# Fitting an antibody to ribosomal protein bS6

How can antibody loops cover exposed hydrophobic side chains while satisfying the charges and backbone groups among them? That is the problem posed by the strands, helix and loops of this site on small ribosomal subunit protein bS6 from Veillonellaceae.

Target sequence: MNKYEVMFIVKVSDEEAIKSAGKLVQDTIVKNGGTVEKVDEWGRRQLAYEVKKQTEGYYFVIDFTMKPENIKELDRVIKIRESIIRHIIVKQDD

Starting antibody Fv: VH: QVQLVQSGAEVKKPGASVKVSCKASGYTATYIYIHWVRQAPGQGLEWMGYIKPKSGKTKYHQNFKDRVTMTRDTSISTAYMELSRLRSDDTAVYYCARWAIDPRNLELEIYWGQGTTVTVSS VL: DIVMSQSPSSLSASVGDRVTITCKSSQSIENIQAINNFLAWYQQKPGKSPKLLIYWASTLFSGVPDRFSGSGSGTDFTLTISSLQPEDFATYYCQQSDDGVTFGQGTKLEIK

Predicted starting complex, target first:
């Protein structure tokens, strides 16, 4: 089990769509044997430049633990979610 | 744009130590690593390790762990690499490289310093 | 260490040619969208520091011409230059960061 943080940007849309994207990431972590430690919503922010035709996005930061072999599935699920326009995973040091 | 400015060239005798500095000019970014990579004349790139400036945590390649120390001074945005017990095959250009996340668009950014030539001769 | 083997070690090509450089790792590279655990490509000109071209195997770094592209997964990765320009004379390195950092031995590209 390693400590991770995932940061991701969701298209600004209705509140339910934003919550759904955040839930998808959390559910994917749990389904792959991880534990969600903290969910931090940075909220709506302007982007420095246009990403996937968006000029703003809704930011999430989630701290979690997971086995390293399962991280590629989390990455895959996030990549295919159309409403998540950018993400990055950070492995924390022990 | 981020710039990394390294200290000047050094000439050392076998058995001495060298300390190379790497100053990042600056903007705020998250999850910053300063990697150190060397390149002997006519050779490829050899990773030495990293320091995370925020925490001071380091990871060293096995080949250097007994001789290398990486530190930083966050007040001046500067990282240091010190290599001790120098020998002639430590002659190389030493680079720092900053791996960072720009929080505005969650972009990975990697920029390199200009390199510091260290010559070890008897 | 994960060994990164590049092919070819050198090549000569003409302006306008399509050039392909391959990199094979000794074990599978995760290559996820992360600050670690990715495959990257660098260009290095004589007397200069390396310059990032591609990260996450296929993502073009800001300011890099779109004639550069990257592809691959697992153990096999490719850098492609679709139409070679005179300024592309350089040595190219692949790099992994799954377990420490290692670089390929380099591919020297010479322009005829």
């Amino acid at each position: 089990m390693n400590k991770y943080e995932v940061m991701f940007i969701v298209k600004v849309s209705d509140e339910e769509a934003i919550k759904s994207a955040g839930k998808l990431v959390q559910d994917t972590i749990v389904k792959n044997g991880g534990t969600v430690e903290k969910v931090d919503e940075w909220g709506r922010r302007q982007l420095a430049y246009e990403v996937k035709k968006q000029t703003e996005g809704y930011y999430f930061v989630i701290d979690f633990t997971m086995k390293p072999e399962n991280i590629k599935e989390l990455d895959r699920v996030i990549k295919i979610r159309e409403s998540i326009i950018r993400h990055i995973i950070v492995k924390q040091d022990d | 744009q981020v710039q990394l400015v390294q200290s000047g060239a050094e000439v050392k005798k076998p058995g001495a130590s060298v300390k190379v500095s790497c100053k990042a000019s600056g903007y705020t970014a998250t999850y910053i690593y300063i990697h150190w990579v060397r390149q002997a004349p006519g050779q490829g790139l050899e990773w030495m390790g990293y320091i995370k400036p925020k925490s001071g945590k380091t990871k060293y390649h096995q080949n250097f762990k007994d001789r290398v120390t990486m530190t930083r001074d966050t007040s001046i945005s500067t990282a240091y690499m010190e290599l001790s017990r120098l020998r002639s095959d430590d002659t190389a250009v030493y680079y720092c490289a900053r791996w960072a996340i720009d929080p505005r668009n969650l972009e990975l950014e990697i920029y390199w310093g200009q390199g510091t030539t260290v010559t070890v001769s008897s | 260490d994960i060994v990164m083997s590049q092919s070819p070690s050198s090549l000569s090509a003409s302006v306008g040619d399509r050039v392909t450089i391959t990199c094979k790792s000794s074990q599978s590279i995760e290559n996820i969208q992360a600050i670690n655990n990715f495959l990257a490509w660098y260009q290095q000109k004589p007397g200069k520091s390396p310059k990032l071209l591609i990260y996450w195997a296929s993502t073009l770094f800001s300011g890099v011409p779109d004639r550069f592209s990257g592809s691959g997964s697992g153990t096999d990765f490719t850098l492609t230059i679709s139409s070679l320009q005179p300024e592309d004379f350089a040595t190219y390195y692949c790099q992994q960061s799954d377990d420490g950092v290692t670089f390929g031995q380099g591919t020297k590209l010479e322009i005829k």

All structures and binding effects here are computed predictions, so experiments might disagree. Numbering runs sequentially along each chain, and antibody residues are marked heavy or light. Each variant is built on and compared with the template, the best design so far.

## Heavy CDR3 and light CDR1

Serine in place of heavy Asn105 would impair recognition of the target. True? Not true; predicted recognition stays steady. Asparagine hydrogen-bonds to the backbone of target Ala48 and Tyr49. Serine gives up those bonds but keeps the Tyr49 packing and a backbone bond to target Arg86, which may suffice. The template is unchanged.

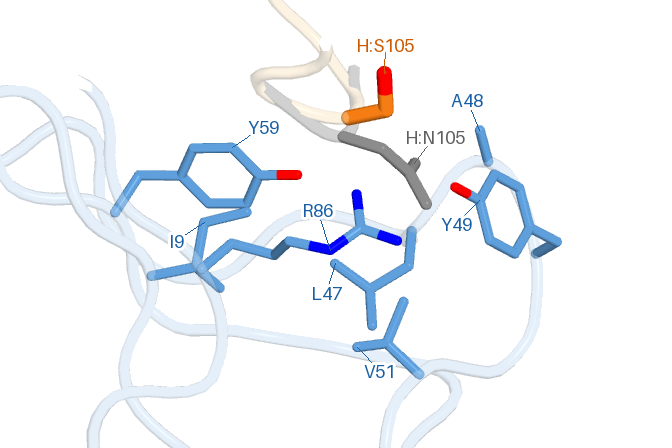
Serine (orange) in place of heavy Asn105 (gray), with target residues in blue, including Ala48, Tyr49 and Arg86. The close-ups each come from a single predicted structure, whose polar contacts are dashed; the text goes by what most predictions agree on, which may be fewer bonds.

Assume serine is introduced in place of light Ala34. Is binding predicted to drop? No, it is predicted to rise, and this variant becomes the template. Alanine rests against target Ile89, whereas serine only grazes Ile88 and Ile89. Light Asn36 gains a hydrogen bond to the target's Lys91 backbone, so the benefit may be indirect.

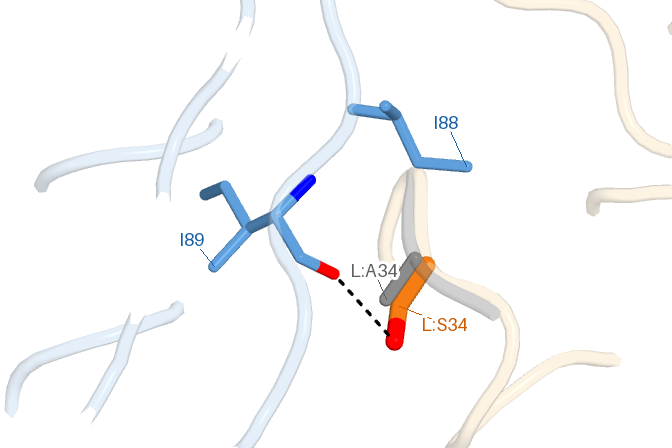
Serine in place of light Ala34, beside target Ile88 and Ile89.

## The strand face and neighboring loop

Is the interaction likely to be reinforced by isoleucine in place of heavy Tyr31? No, it is likely left as is. This CDR1 tyrosine hydrogen-bonds to target Glu5 and Gln92 and covers Met7 and Val90; isoleucine makes no lasting contact. New light-chain contacts with target Ile89 may compensate. Tyrosine stays.

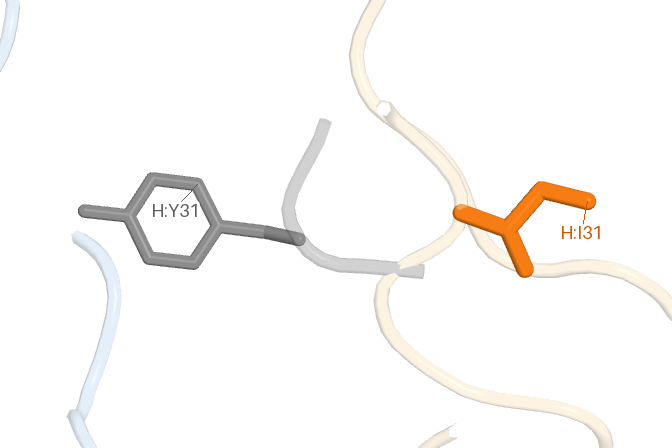
Isoleucine in place of heavy Tyr31, with the old binder overlaid on the new pose.

With glycine in place of heavy Leu106 and isoleucine in place of light Ser34, does the variant bind less or more avidly than the template? Far less avidly, by prediction. Leucine nestles against target Met7, Phe8, Ile9 and Arg86, while glycine hardly reaches the surface. The new isoleucine meets target Ile89. Lost hydrophobic contact is a plausible cause, but neither mutation is tested alone, and both are dropped.

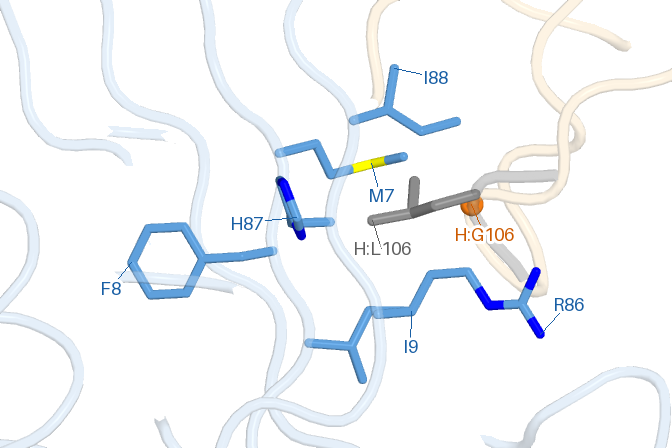
Glycine in place of heavy Leu106, near target Met7, Phe8, Ile9 and Arg86.

Is histidine in place of heavy Arg104 likely to make the binder stickier? No, predicted binding is unchanged. This CDR3 position loses its packing against target Ala48 but retains its backbone hydrogen bond to Tyr59, which needs no particular side chain. The template keeps arginine.

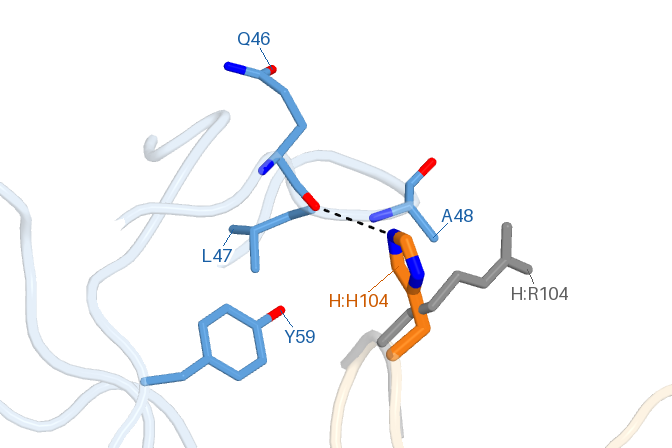
Histidine in place of heavy Arg104, near target Ala48 and Tyr59.

## Light CDR1 between helix and strand

Would aspartate in place of light Asn31 be a step backward? No, the prediction is more like standing still. Asparagine skims the target helix at Lys79, and aspartate skims Asp75 and Lys79. The added charge seems too loosely engaged to matter and is not kept.

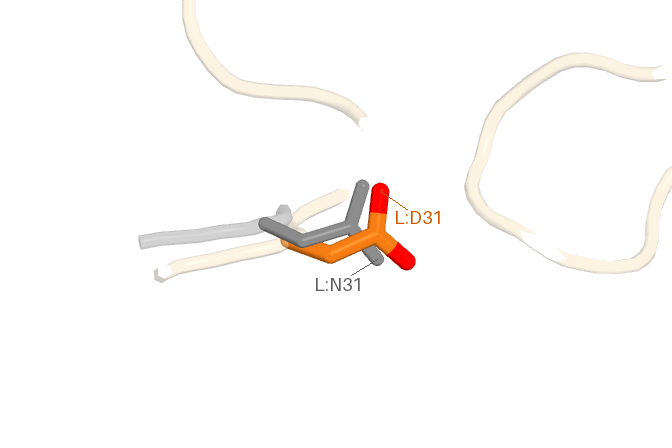
Aspartate in place of light Asn31, with no target residue close enough to draw.

Threonine in place of light Ile32, with alanine in place of light Ser34, would impair recognition. True? True, recognition is predicted to suffer, so the template stands. Isoleucine leans on target Lys72 and Asp75; the smaller threonine keeps only Asp75. Alanine, like serine, just brushes target Ile88 and Ile89 here. Because alanine also undoes an earlier gain, threonine's share of the loss is uncertain.

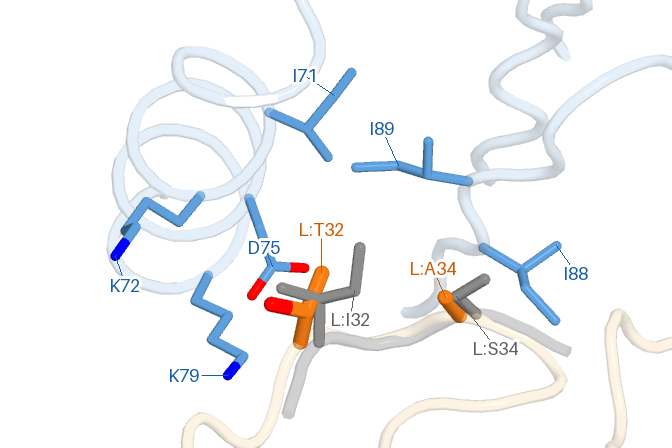
Threonine in place of light Ile32 and alanine in place of light Ser34, near target Lys72, Asp75, Ile88 and Ile89.

Assume leucine is put in place of light Ile35. Is binding predicted to drop? No, it is predicted to stay level. Packing against target Val90 gives way to glancing contact with Ile88 and Ile89. Reshaping a hydrophobic side chain of the same size apparently offers little, and isoleucine remains.

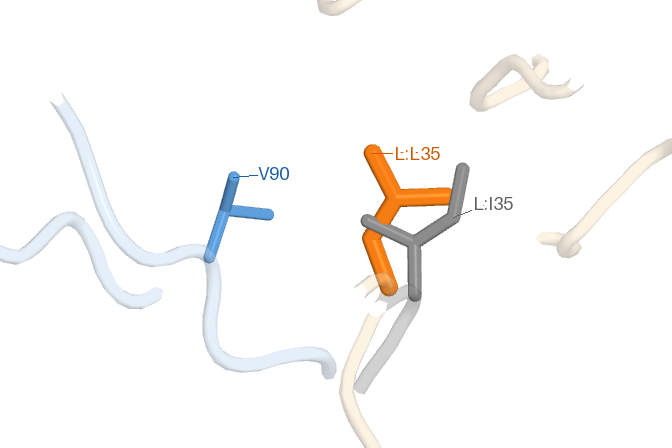
Leucine in place of light Ile35, beside target Val90.

Is valine in place of light Asn31 likely to reinforce the interaction? No, it is expected to stay much the same. Asparagine only brushes target Lys79, and valine is similarly loose against Asp75 and Lys79, consistent with a tolerant position at the rim. The template stays as it is.

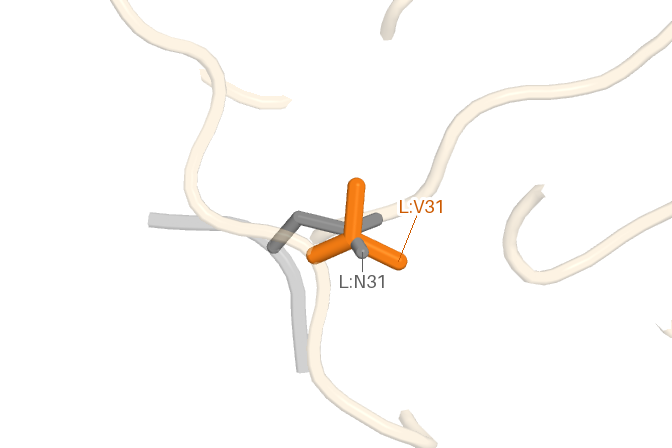
Valine in place of light Asn31, with no target residue near enough to show.

## Heavy CDR2 and the acidic tail

Can you tell whether tyrosine in place of heavy Lys52 makes the antibody bind less or more avidly? About equally avidly, as modelled. Lysine forms a salt bridge with target Asp93, which tyrosine scarcely reaches. New packing of heavy Tyr31 against target Glu5 may offset the loss, or the bridge may contribute little. Lysine stays.

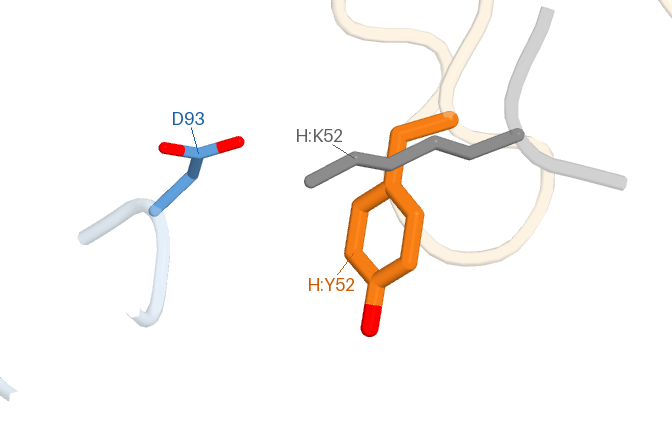
Tyrosine in place of heavy Lys52, beside target Asp93.

Is asparagine in place of heavy Lys57 likely to make the binder stickier? No, binding is expected to be unchanged. In the template, lysine only skirts target Asp93 and Asp94, and asparagine skirts Asp93, so there seems little to lose. The mutation is not carried forward.

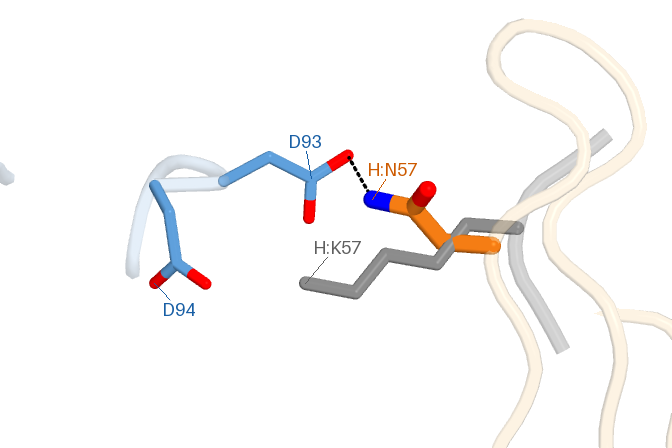
Asparagine in place of heavy Lys57, near target Asp93 and Asp94.

## The two CDR1 loops along the strands

Would histidine in place of light Gln33 be a step backward? No, computed binding stands still. Glutamine hydrogen-bonds to both the backbone and side chain of target His87. Histidine loses these bonds but preserves packing against target Lys79 and His87 and backbone bonds to Asp75 and Ile89, perhaps enough to seat the loop. Glutamine is retained.

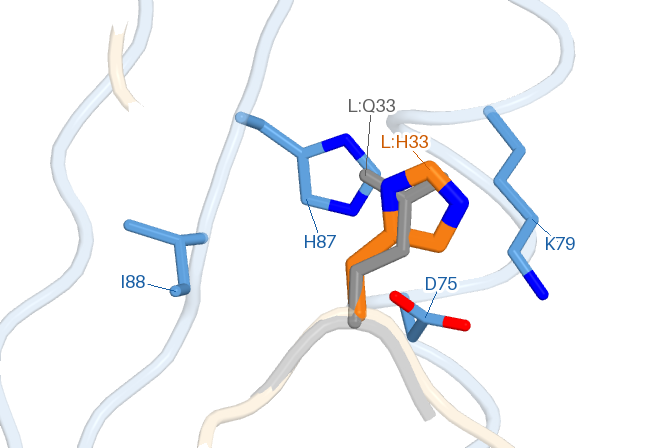
Histidine in place of light Gln33, near target Asp75, Lys79 and His87.

Leucine in place of heavy Tyr31 would impair recognition. True? True, predicted recognition is impaired, and tyrosine stays. Leucine still touches target Val90 but loses Met7 and the hydrogen bonds to Glu5 and Gln92. Heavy Ile101 also leaves target Met7. Yet isoleucine incurs these losses without a penalty, so they do not fully explain the result.

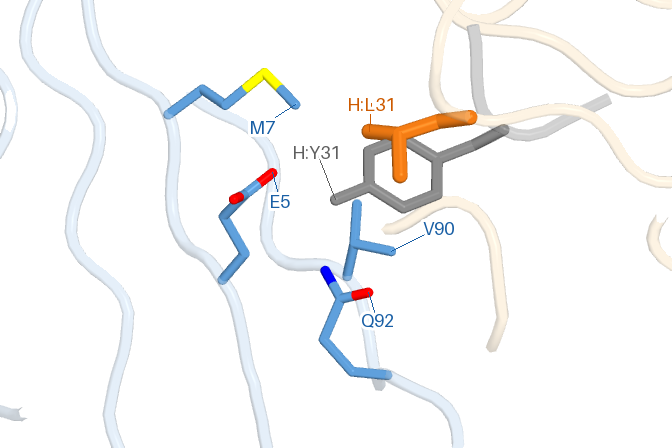
Leucine in place of heavy Tyr31, near target Glu5, Met7, Val90 and Gln92.

Assume phenylalanine is introduced in place of light Ile35. Is binding predicted to drop? No, it is predicted to rise, making this the template. Isoleucine packs against target Val90 alone; phenylalanine spans Ile88 and Val90 and forms a backbone-to-backbone hydrogen bond with Ile89. The broad ring probably covers this hydrophobic patch better than isoleucine or leucine. Heavy CDR3 also gains contacts with target Trp42 and Leu47, while heavy Tyr31 loses target Met7.

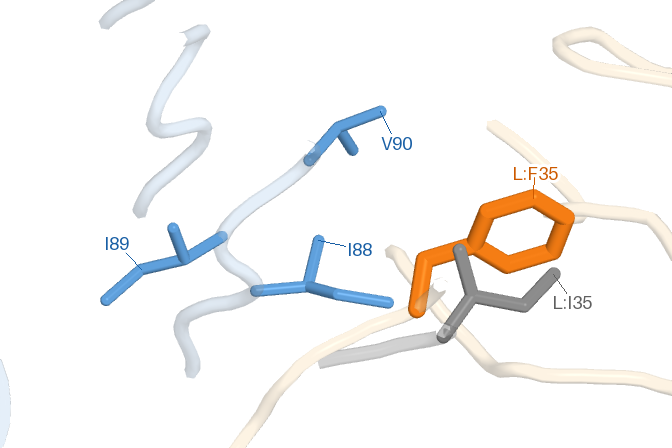
Phenylalanine in place of light Ile35, beside target Ile88, Ile89 and Val90.

Is the interaction likely to be reinforced by tyrosine in place of light Gln33? No, it is predicted to be severely undermined, and the mutation is dropped. Tyrosine lies against target Lys72 and Asp75, forfeiting glutamine's hydrogen bonds to Asp75, His87 and Ile89. Light Ile32 also loses its hold on the helix. Tyrosine may be too bulky to allow the backbone bonds that histidine preserves.

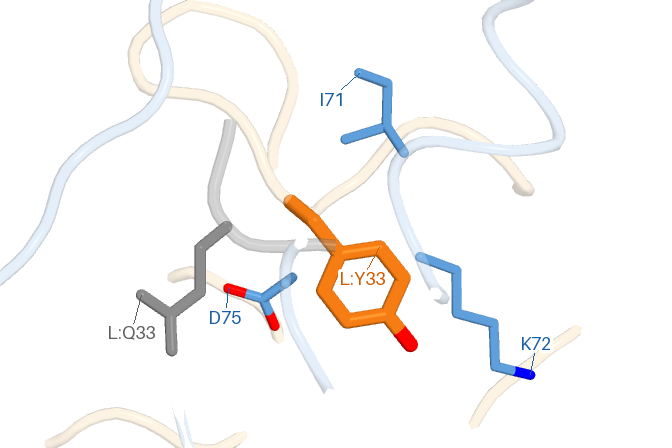
Tyrosine in place of light Gln33, with the old binder overlaid on the new pose near target Ile71, Lys72 and Asp75.

With valine in place of light Asn31 and asparagine in place of light Gln33, does the variant bind less or more avidly? More avidly, by prediction, and both mutations enter the template. Valine, like its predecessor, grazes target Asp75 and Lys79. The new asparagine keeps glutamine's hydrogen bonds to target Asp75, His87 and Ile89 but sheds the Lys79 packing. A shorter amide may be easier to hold in position. Valine alone is neutral on an earlier template, but asparagine is never tested alone, so the credit belongs to the pair.

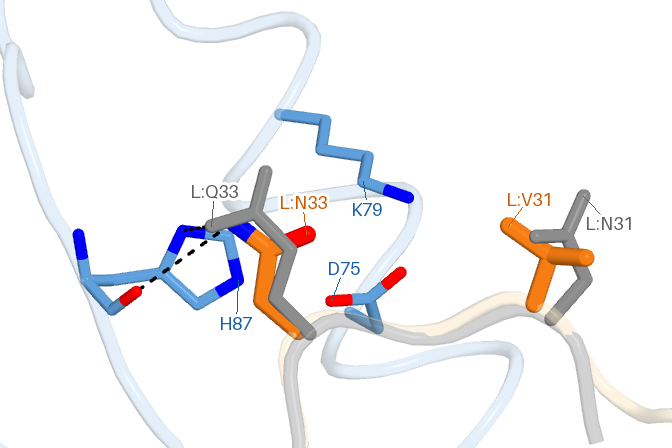
Asparagine in place of light Gln33 and valine in place of light Asn31, near target Asp75, Lys79 and His87.

## Heavy CDR3 on the strand face

Is phenylalanine in place of heavy Leu106 likely to make the binder stickier? No, predicted binding is about the same, and leucine stays. Both side chains contact target Met7, Phe8, Ile9 and Tyr59, and the ring adds Trp42. Leucine may already fill this patch adequately.

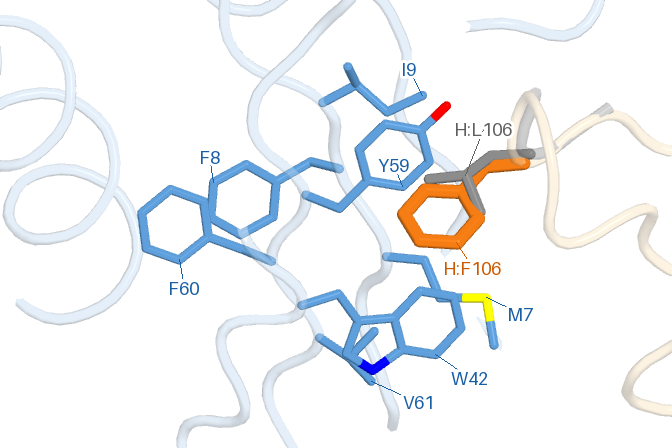
Phenylalanine in place of heavy Leu106, among target Met7, Phe8, Ile9, Trp42 and Tyr59.

## The whole interface

The best design carries light Val31, Asn33, Ser34 and Phe35, with the heavy chain unchanged. Its interface is confidently modelled, and it is predicted to bind far better than the start.

Final sequence: VH: QVQLVQSGAEVKKPGASVKVSCKASGYTATYIYIHWVRQAPGQGLEWMGYIKPKSGKTKYHQNFKDRVTMTRDTSISTAYMELSRLRSDDTAVYYCARWAIDPRNLELEIYWGQGTTVTVSS VL: DIVMSQSPSSLSASVGDRVTITCKSSQSIEVINSFNNFLAWYQQKPGKSPKLLIYWASTLFSGVPDRFSGSGSGTDFTLTISSLQPEDFATYYCQQSDDGVTFGQGTKLEIK

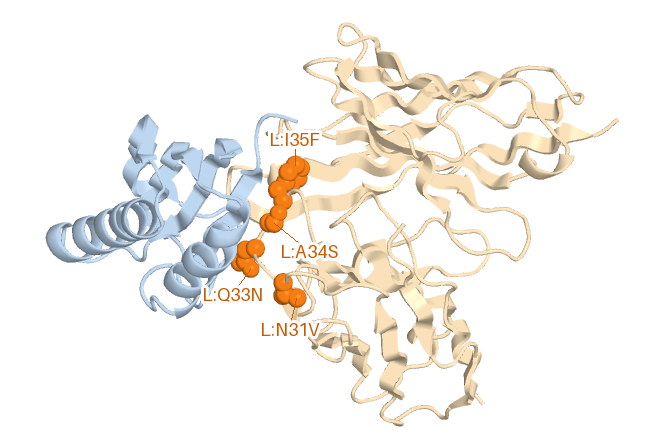
The final complex, with the target pale blue, the binder pale orange and side chains that differ from the start as orange spheres.

What does this target want from a binder? The predictions favor a light CDR1 whose backbone pairs with target Ile89. Within that loop, they favor an aromatic ring at 35 over target Ile88 and Val90, serine over alanine at 34, and a compact amide at 33 beside target His87, accompanied by valine at 31. On the heavy chain, they support a substantial hydrophobic side chain at 106, either leucine or phenylalanine. Heavy positions 52, 57, 104 and 105 tolerate the mutations tried.

The predictions argue against tyrosine at light 33 and leucine at heavy 31. They also disfavor two combinations: glycine at heavy 106 with isoleucine at light 34, and threonine at light 32 with alanine at light 34.